# Nanobody replacements against an Hpt domain-containing protein

The target is an Hpt domain-containing protein from a Verrucomicrobiota bacterium, and the sequence used may be just one domain of it.

Target sequence: MGSIHSDPRQLPLLDYHQLETFAVIGVADYLRLLTEVIEDIPKQMDQIRAAIQEGNVPQILARAHGLRGLVAYFGCVAMTESLAQLEKQEHFPPAQATAIHAELQSVWQQSLAALNAWQQSLPSSSP

The binder is a 113-residue nanobody (VHH).

Starting sequence: QVQLQESGGGLVQAGGSLRLSCAASGNISSDDDVGWYRQAPGKEREFVAAIIGGDRKLYADSVKGRFTISRDNAKNTVYLQMNSLKPEDTAVYYCASDPLKYWGQGTQVTVSS

Predicted starting complex, target first:
Amino acid sequence: MGSIHSDPRQLPLLDYHQLETFAVIGVADYLRLLTEVIEDIPKQMDQIRAAIQEGNVPQILARAHGLRGLVAYFGCVAMTESLAQLEKQEHFPPAQATAIHAELQSVWQQSLAALNAWQQSLPSSSP
Amino acid sequence: QVQLQESGGGLVQAGGSLRLSCAASGNISSDDDVGWYRQAPGKEREFVAAIIGGDRKLYADSVKGRFTISRDNAKNTVYLQMNSLKPEDTAVYYCASDPLKYWGQGTQVTVSS
Repeated sequence: MGSIHSDPRQLPLLDYHQLETFAVIGVADYLRLLTEVIEDIPKQMDQIRAAIQEGNVPQILARAHGLRGLVAYFGCVAMTESLAQLEKQEHFPPAQATAIHAELQSVWQQSLAALNAWQQSLPSSSP
Repeated sequence: QVQLQESGGGLVQAGGSLRLSCAASGNISSDDDVGWYRQAPGKEREFVAAIIGGDRKLYADSVKGRFTISRDNAKNTVYLQMNSLKPEDTAVYYCASDPLKYWGQGTQVTVSS
């Protein structure tokens, strides 16, 4: 973790209040559903990159919008914000495609690591 | 700000069908996540289905192929079409949004054998 004043974009990765509510409803179903979408999230990020490379702005926005809703449902605050910022961009130069994808991938990997840590902290874990 | 009201529950024989409605009041956009959950007597509330971001649909394994979630944005309503109902589907069904912040009051579904 960098110093506080040198890392102004340190976003919360997860909404832990939302995750605690899911645990009450049925954490096993939540985690199973997350597992079903885990493979799809990288594919959606690849499709965003491809749409930027093609200059297909309607598709960029549609795919960013759909992915934002998906990660928001699972409590991924930082990922949600990154995709919301992407949806607000006025221009998508094709040369930015790789950098945009790398940024999304980095946020997603951190978010997934945080979800795994939260799962391991749950009291229902066997001894 | 957001109020949800379920309807469409009732008594049905095994193998039958029901369609549940979740009507939202207030400004809910087509982006809002809406999910269906159910609670049988003596059991914890469990996930059934959700429609999230655009048109992505998620289902519990126990209902895949039998239940279909859909959205009518003009009516601000989400539907759960339940086919091939089994006694194990007996429960109070709740809809929720944001995604677990606003809840309806529930509608009873009873499936007799």

The site is a helical surface where target F22, I25, L33, L70 and Y73 lie among polar residues such as R32, D40 and H65. The starting nanobody meets it with its CDR loops and part of its framework. Numbering is sequential along each chain and follows no antibody scheme.

All structures and outcomes here are computed predictions, not measurements, and real binding may differ. Each design is made from the best one so far, called the working design.

## D33Y, G53L and L100H

Grafting D33Y, G53L and L100H onto the starting nanobody greatly loosens its predicted grip. Originally, binder D33 rests on target Y73, binder G53 grazes target G66 and G69, and binder L100 lies against target T21, F22 and I25. Histidine may be too polar for that last patch, but the variant cannot be placed reliably, so the cause stays open.

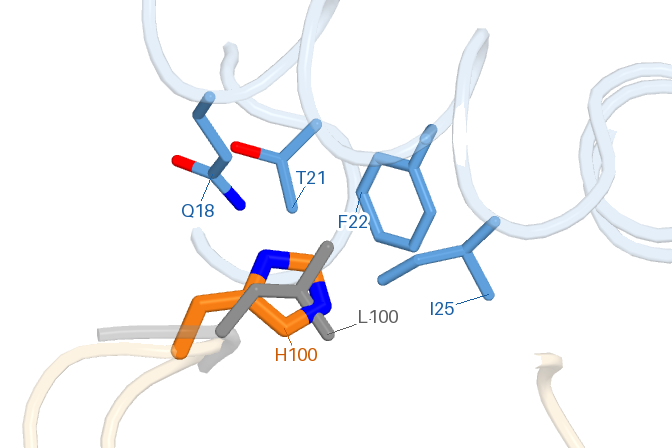
L100H beside target T21, F22 and I25, with the old side chain gray, the new one orange and target residues blue. Here and below, any dashes link polar atoms that lie close in one sampled model; the text counts only contacts that most of the models share.

## L58E and L100I

What L58E and L100I produce is much weaker predicted binding. Binder L58, in CDR2, normally contacts target Y73 and F74, and the variant has no dependable pose. Burying a charge beside those rings could be costly, as could a differently branched side chain at binder position 100.

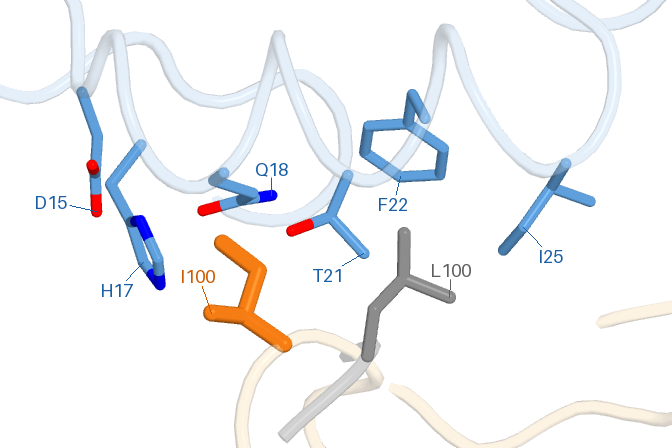
L100I near target T21, F22 and I25, with the variant laid onto the earlier design's pose.

## D33E, G53I and L100G

When introduced together, D33E, G53I and L100G severely impair modelled binding. Glycine removes the CDR3 side chain that covers target T21, F22 and I25, a plausible loss. With no trustworthy complex, however, the three effects cannot be separated. The starting nanobody remains the working design.

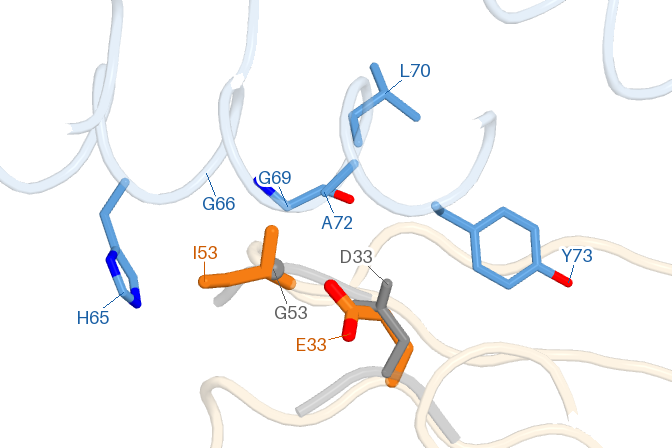
G53I and D33E with target H65, G66, G69 and Y73.

## I52L, G53I and P99Y

Benchmarked against the working design, the I52L, G53I and P99Y variant ranks higher for predicted binding. Binder L52 keeps the isoleucine's contacts with target L70 and Y73. Binder I53 settles against target H65 and G69, where glycine hardly reached the helix. In CDR3, Y99 retains proline's contacts with target Q18, F22 and Y73 and adds A72.

The larger side chains probably fill unused space, although none is tested alone. All three replacements are carried forward.

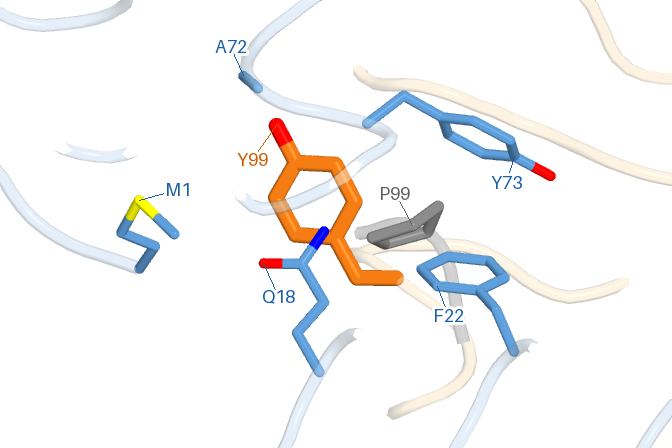
P99Y among target Q18, F22, A72 and Y73.

## L52M, D98P and Y99F

Adding L52M, D98P and Y99F sharply loosens the expected grip. Binder L52 and Y99 both contact target Y73 beforehand, while binder D98 has no lasting target contact. No reliable arrangement emerges afterwards. Proline restricts the backbone and might distort CDR3, but that is only an inference. The set is dropped.

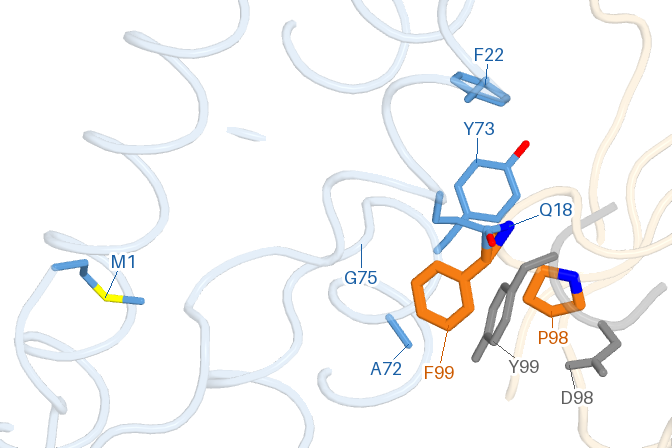
Y99F and D98P near target Q18, F22, A72 and Y73.

## L52M

On its own, L52M produces weaker predicted binding. Methionine touches target L70 and Y73 just as leucine does, while binder F47 gains contact with target D29 and binder I53 with target R68. These contacts do not explain the decline, though a more flexible side chain may cost more to hold still. Leucine stays.

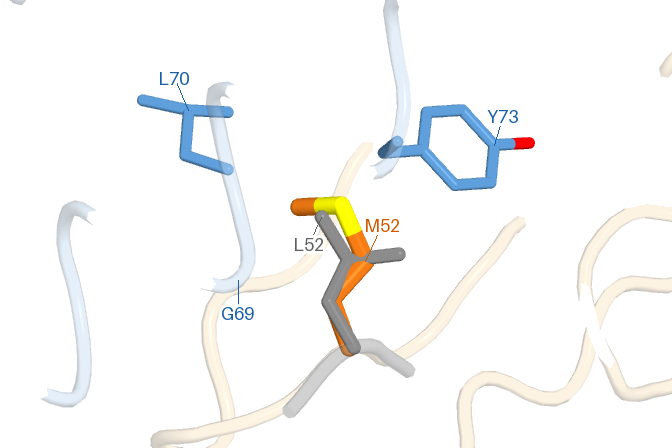
L52M beside target G69, L70 and Y73.

## I28T and Y99F

Introduced into this binder, I28T and Y99F improve predicted binding. Binder position 28, in CDR1, makes no persistent target contact as either residue. Binder F99 meets the same target Q18, F22, A72 and Y73 as tyrosine.

Losing the hydroxyl may suit this largely nonpolar patch, or threonine may help CDR1 indirectly; the contacts cannot decide. Both replacements join the working design.

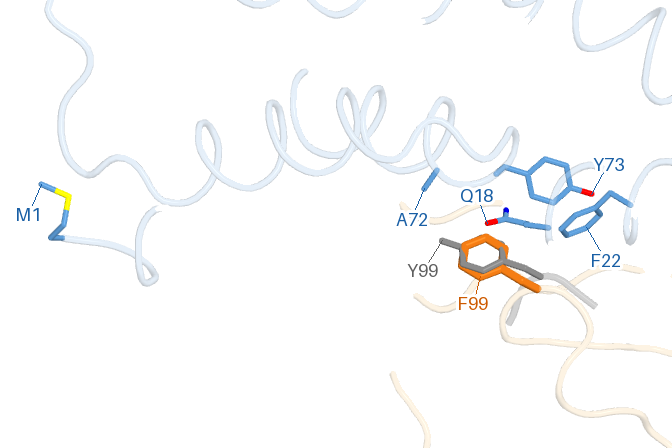
Y99F with target Q18, F22, A72 and Y73.

## G54L

Compared with the working design, the G54L variant ranks far lower for predicted binding. Binder G54 only brushes target H65 and G66, whereas leucine presses on G66. Binder D33 also gains contact with target Y73, and binder I53 with target H65. Added contact is evidently not enough: this CDR2 turn may need glycine's small size or backbone freedom. Glycine is kept.

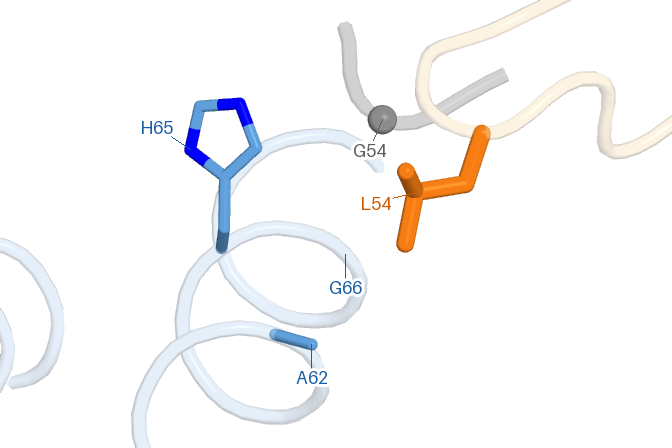
G54L next to target A62, H65 and G66.

## D31Y and D33Y

Grafting D31Y and D33Y onto CDR1 greatly weakens the modelled grip. Binder D31 hydrogen-bonds to target H65, and tyrosine there finds no stable partner. Binder Y33 lies more fully on target Y73 than aspartate does, but binder L58 loses target F74 and binder L100 loses target I25. The missing hydrogen bond and nonpolar contacts may together outweigh the gain, and neither replacement is kept.

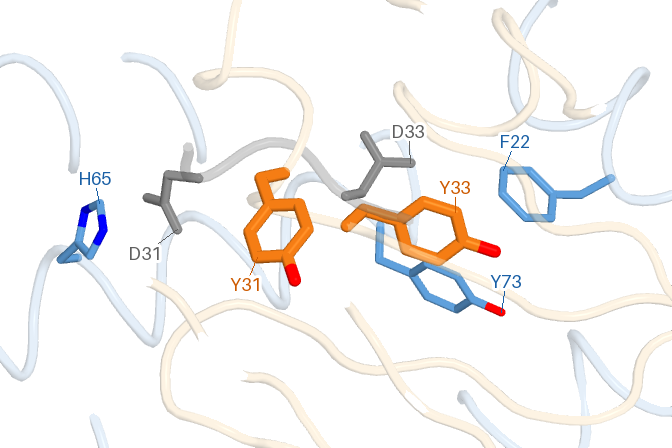
D33Y and D31Y with target F22, H65 and Y73.

## I53W, G54R and L58S

The combination of I53W, G54R and L58S yields much weaker computed binding. In the working design, binder I53 and G54 sit close to the target helix bearing G66 and G69, and binder L58 contacts target L33, Y73 and F74. The variant's placement is uncertain. Tryptophan and arginine could crowd the helix, while serine would give up leucine's nonpolar surface.

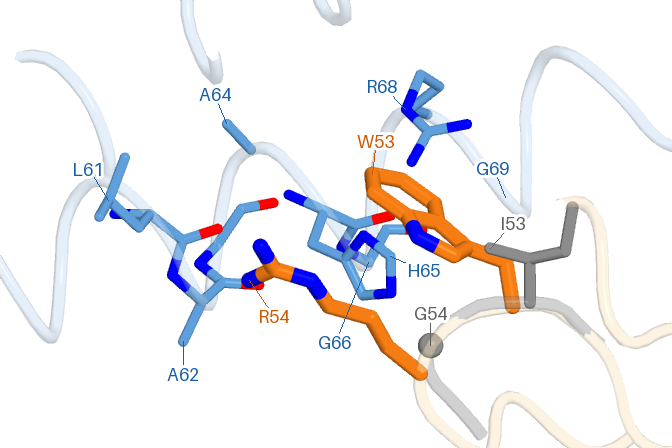
I53W and G54R near target H65, G66 and G69, with the variant superimposed on the earlier design's pose.

## D33W

When introduced alone, D33W impairs predicted binding. Aspartate just skims target Y73, while tryptophan lies against both target F22 and Y73. Meanwhile binder L58 parts from target F74 and binder L100 from target I25, as in the double tyrosine design. A bulky ring here may shift the nanobody at its neighbours' expense. The working design is unchanged.

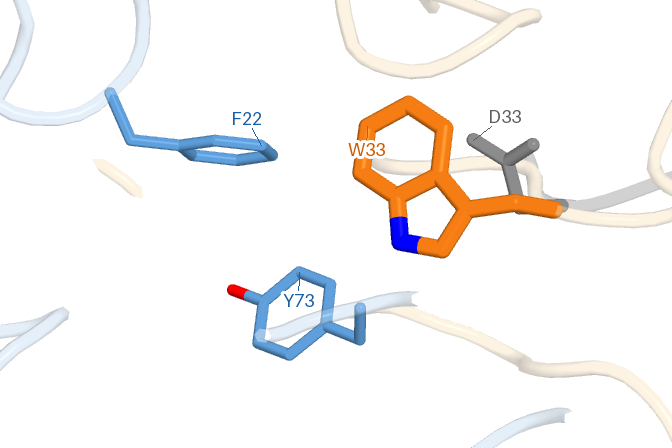
D33W beside target F22 and Y73.

## L52N, L58I and L100I

Set against the working design, the L52N, L58I and L100I variant ranks far lower for expected binding. These binder leucines all cover nonpolar target residues, including L70, L33 and I25 respectively. Asparagine brings a polar amide, and isoleucine moves the branch nearer the backbone. Either change could spoil the fit, but there is no credible pose to check.

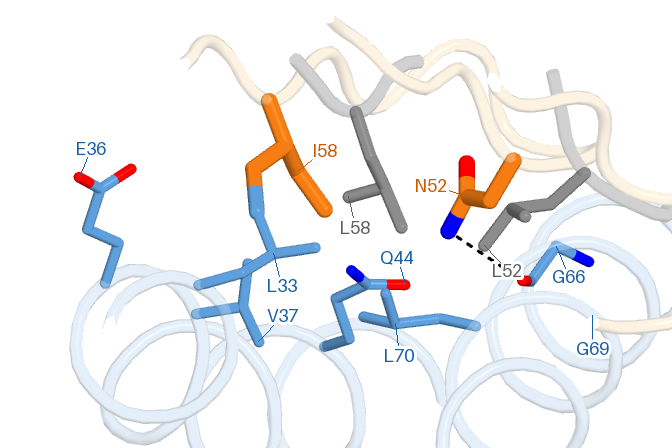
L58I and L52N with target L33, V37, G69 and L70.

## L52M and F99H

Putting L52M and F99H into the working design markedly loosens its predicted grip. Binder M52 preserves contact with target L70 and Y73. Binder H99 still reaches target Q18 and A72 but loses the rings of F22 and Y73. L52M alone carries a smaller penalty in an earlier background, which suggests that the more polar histidine adds to the damage. Neither is retained.

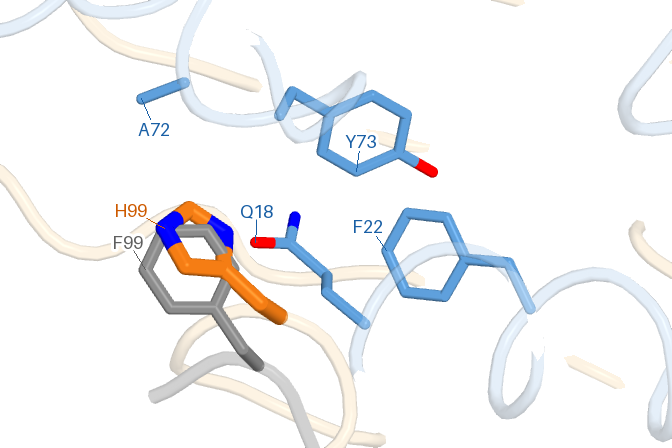
F99H among target Q18, F22, A72 and Y73.

## D33E

What D33E produces is tighter predicted binding. Glutamate keeps the charge and is one methylene longer, turning a glancing contact with target Y73 into real packing. Elsewhere, binder Y59 gains a backbone hydrogen bond with target R32, although binder K64 nears that same positive residue and binder L58 loses target F74.

Extra reach without a ring's bulk seems to suit this position. D33E is carried forward, despite its earlier appearance in a poorly ranked combination.

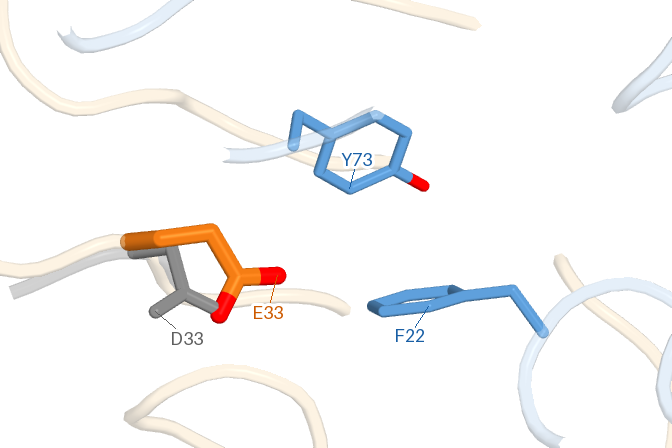
D33E beside target F22 and Y73.

## F99V

Introduced into CDR3, F99V impairs modelled binding. Valine holds on to target Q18, F22 and Y73 but no longer reaches A72. Binder L58 regains target F74, while binder F47 loses target D29 and binder W103 loses target I25. Valine is nonpolar but probably too small to fill this patch, so phenylalanine stays.

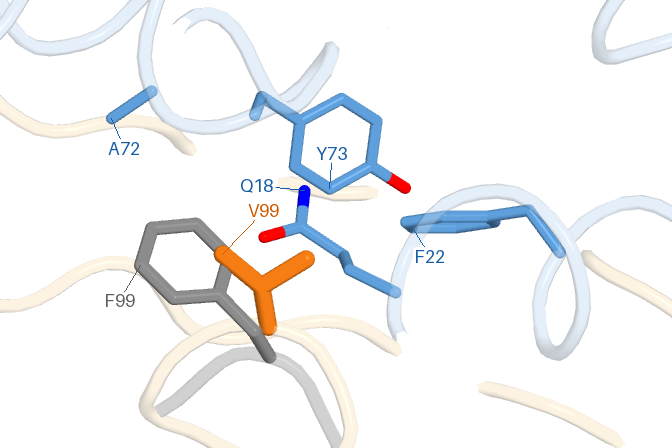
F99V with target Q18, F22, A72 and Y73.

## A50I and L100I

Benchmarked against the working design, the A50I and L100I variant ranks much lower for predicted binding. Binder position 50 still meets target Y73, and binder position 100 still meets target T21, F22 and I25. Binder K64 gains a salt bridge with target E36, but binder E33 loses target Y73 and binder F47 loses target D29. Extra bulk or altered branching may reseat the interface. The pair is set aside.

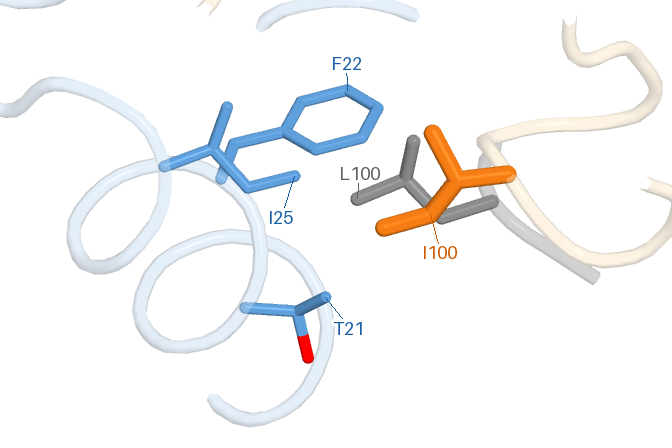
L100I against target T21, F22 and I25.

## L52I, R56L and L58Y

Grafting L52I, R56L and L58Y onto CDR2 greatly loosens the expected grip. Binder R56 forms a salt bridge with target D40 and leans on target L70, and leucine cannot supply that charge. Tyrosine may also be too large where binder L58 meets target L33 and Y73. Both explanations are tentative because the variant's position is unresolved.

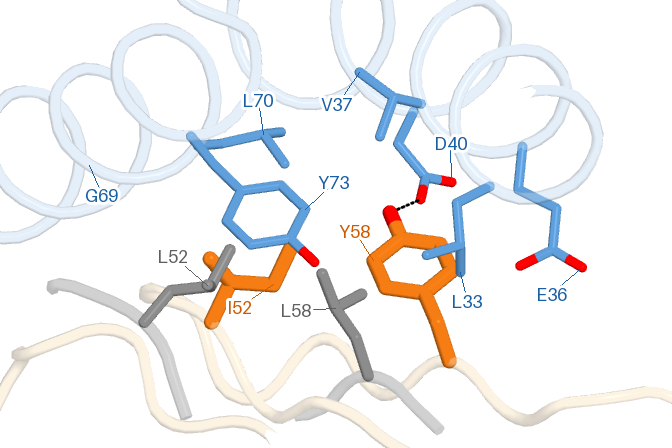
L58Y and L52I near target L33, D40, L70 and Y73.

## E33F and L58I

Together, E33F and L58I give far weaker predicted binding. Both original side chains rest on target Y73, with binder L58 also touching target L33, and no convincing complex is found after the change. A penalty for phenylalanine would agree with D33W, but isoleucine may contribute too. Neither is adopted.

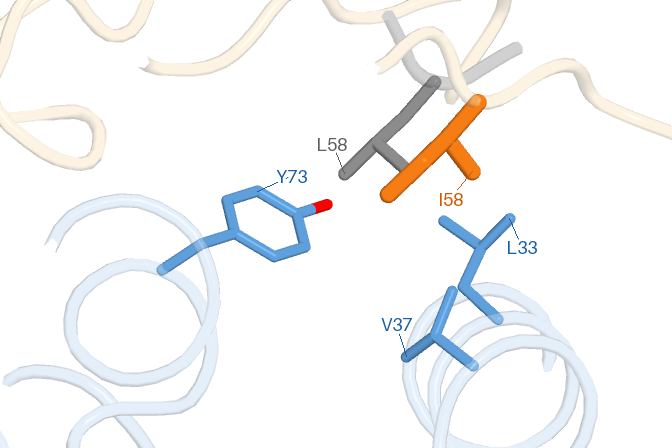
L58I with target L33, V37 and Y73.

## F99Y and L100G

When introduced into this binder, F99Y and L100G impair computed binding. Tyrosine keeps phenylalanine's contacts with target Q18, F22, A72 and Y73. Glycine merely grazes target F22, where leucine covers T21, F22 and I25. That lost packing is a likely cause, though the restored hydroxyl could also matter. The working design stands.

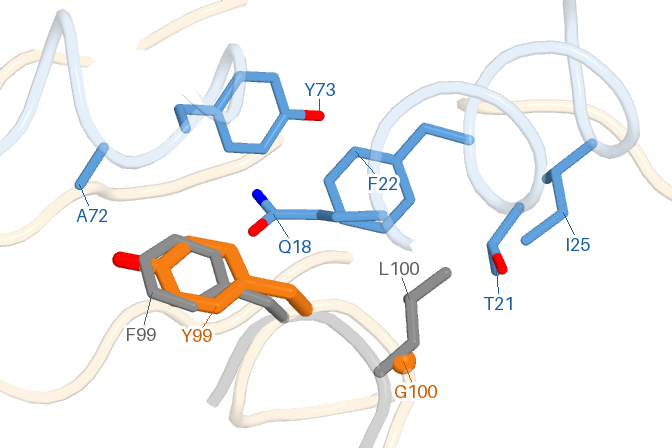
F99Y and L100G with target T21, F22, I25 and Y73.

## The resulting nanobody

The best design overall is the one reached with D33E. It differs from the start by I28T, D33E, I52L, G53I and P99F, ranks far higher for predicted binding, and has a confidently modelled interface.

Final sequence: QVQLQESGGGLVQAGGSLRLSCAASGNTSSDDEVGWYRQAPGKEREFVAAILIGDRKLYADSVKGRFTISRDNAKNTVYLQMNSLKPEDTAVYYCASDFLKYWGQGTQVTVSS

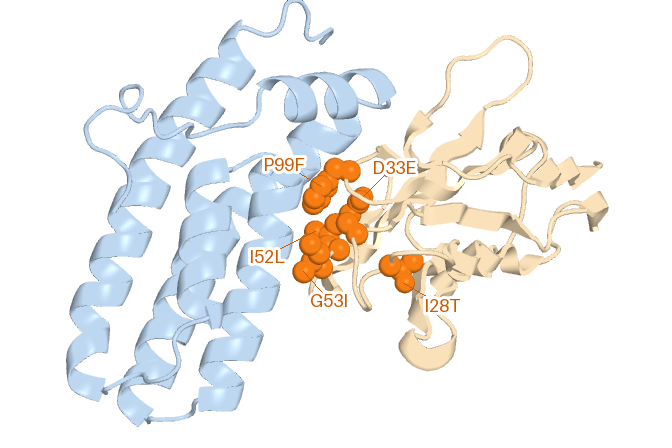
The whole final complex, with the target pale blue, the binder pale orange and the side chains that differ from the start as orange spheres.

## What this target wants from a binder

The predictions favor closely fitted packing around target Y73, supplied by binder E33, A50, L52, L58 and F99. In CDR3, they favor a nonpolar ring at position 99, reaching target F22 and A72, and leucine at 100, covering target T21, F22 and I25. Framework Y37 and W103 of the binder also meet target I25. In CDR2, the preferred arrangement has isoleucine at 53 against target H65 and G69, followed by glycine at 54.

The favored design also keeps polar links from binder D31 to target H65, binder R56 to target D40, and binder Y59 and D61 to target R32. At binder position 33, glutamate is preferred to both the shorter aspartate and the bulkier tryptophan.

Single replacements argue against binder W33, M52, L54 and V99. Every design that changes binder L58 or L100 also ranks lower, though always alongside other replacements, so keeping those leucines is a less certain lesson. Throughout, the predictions favor side chains that fit the available space over those that merely add contact.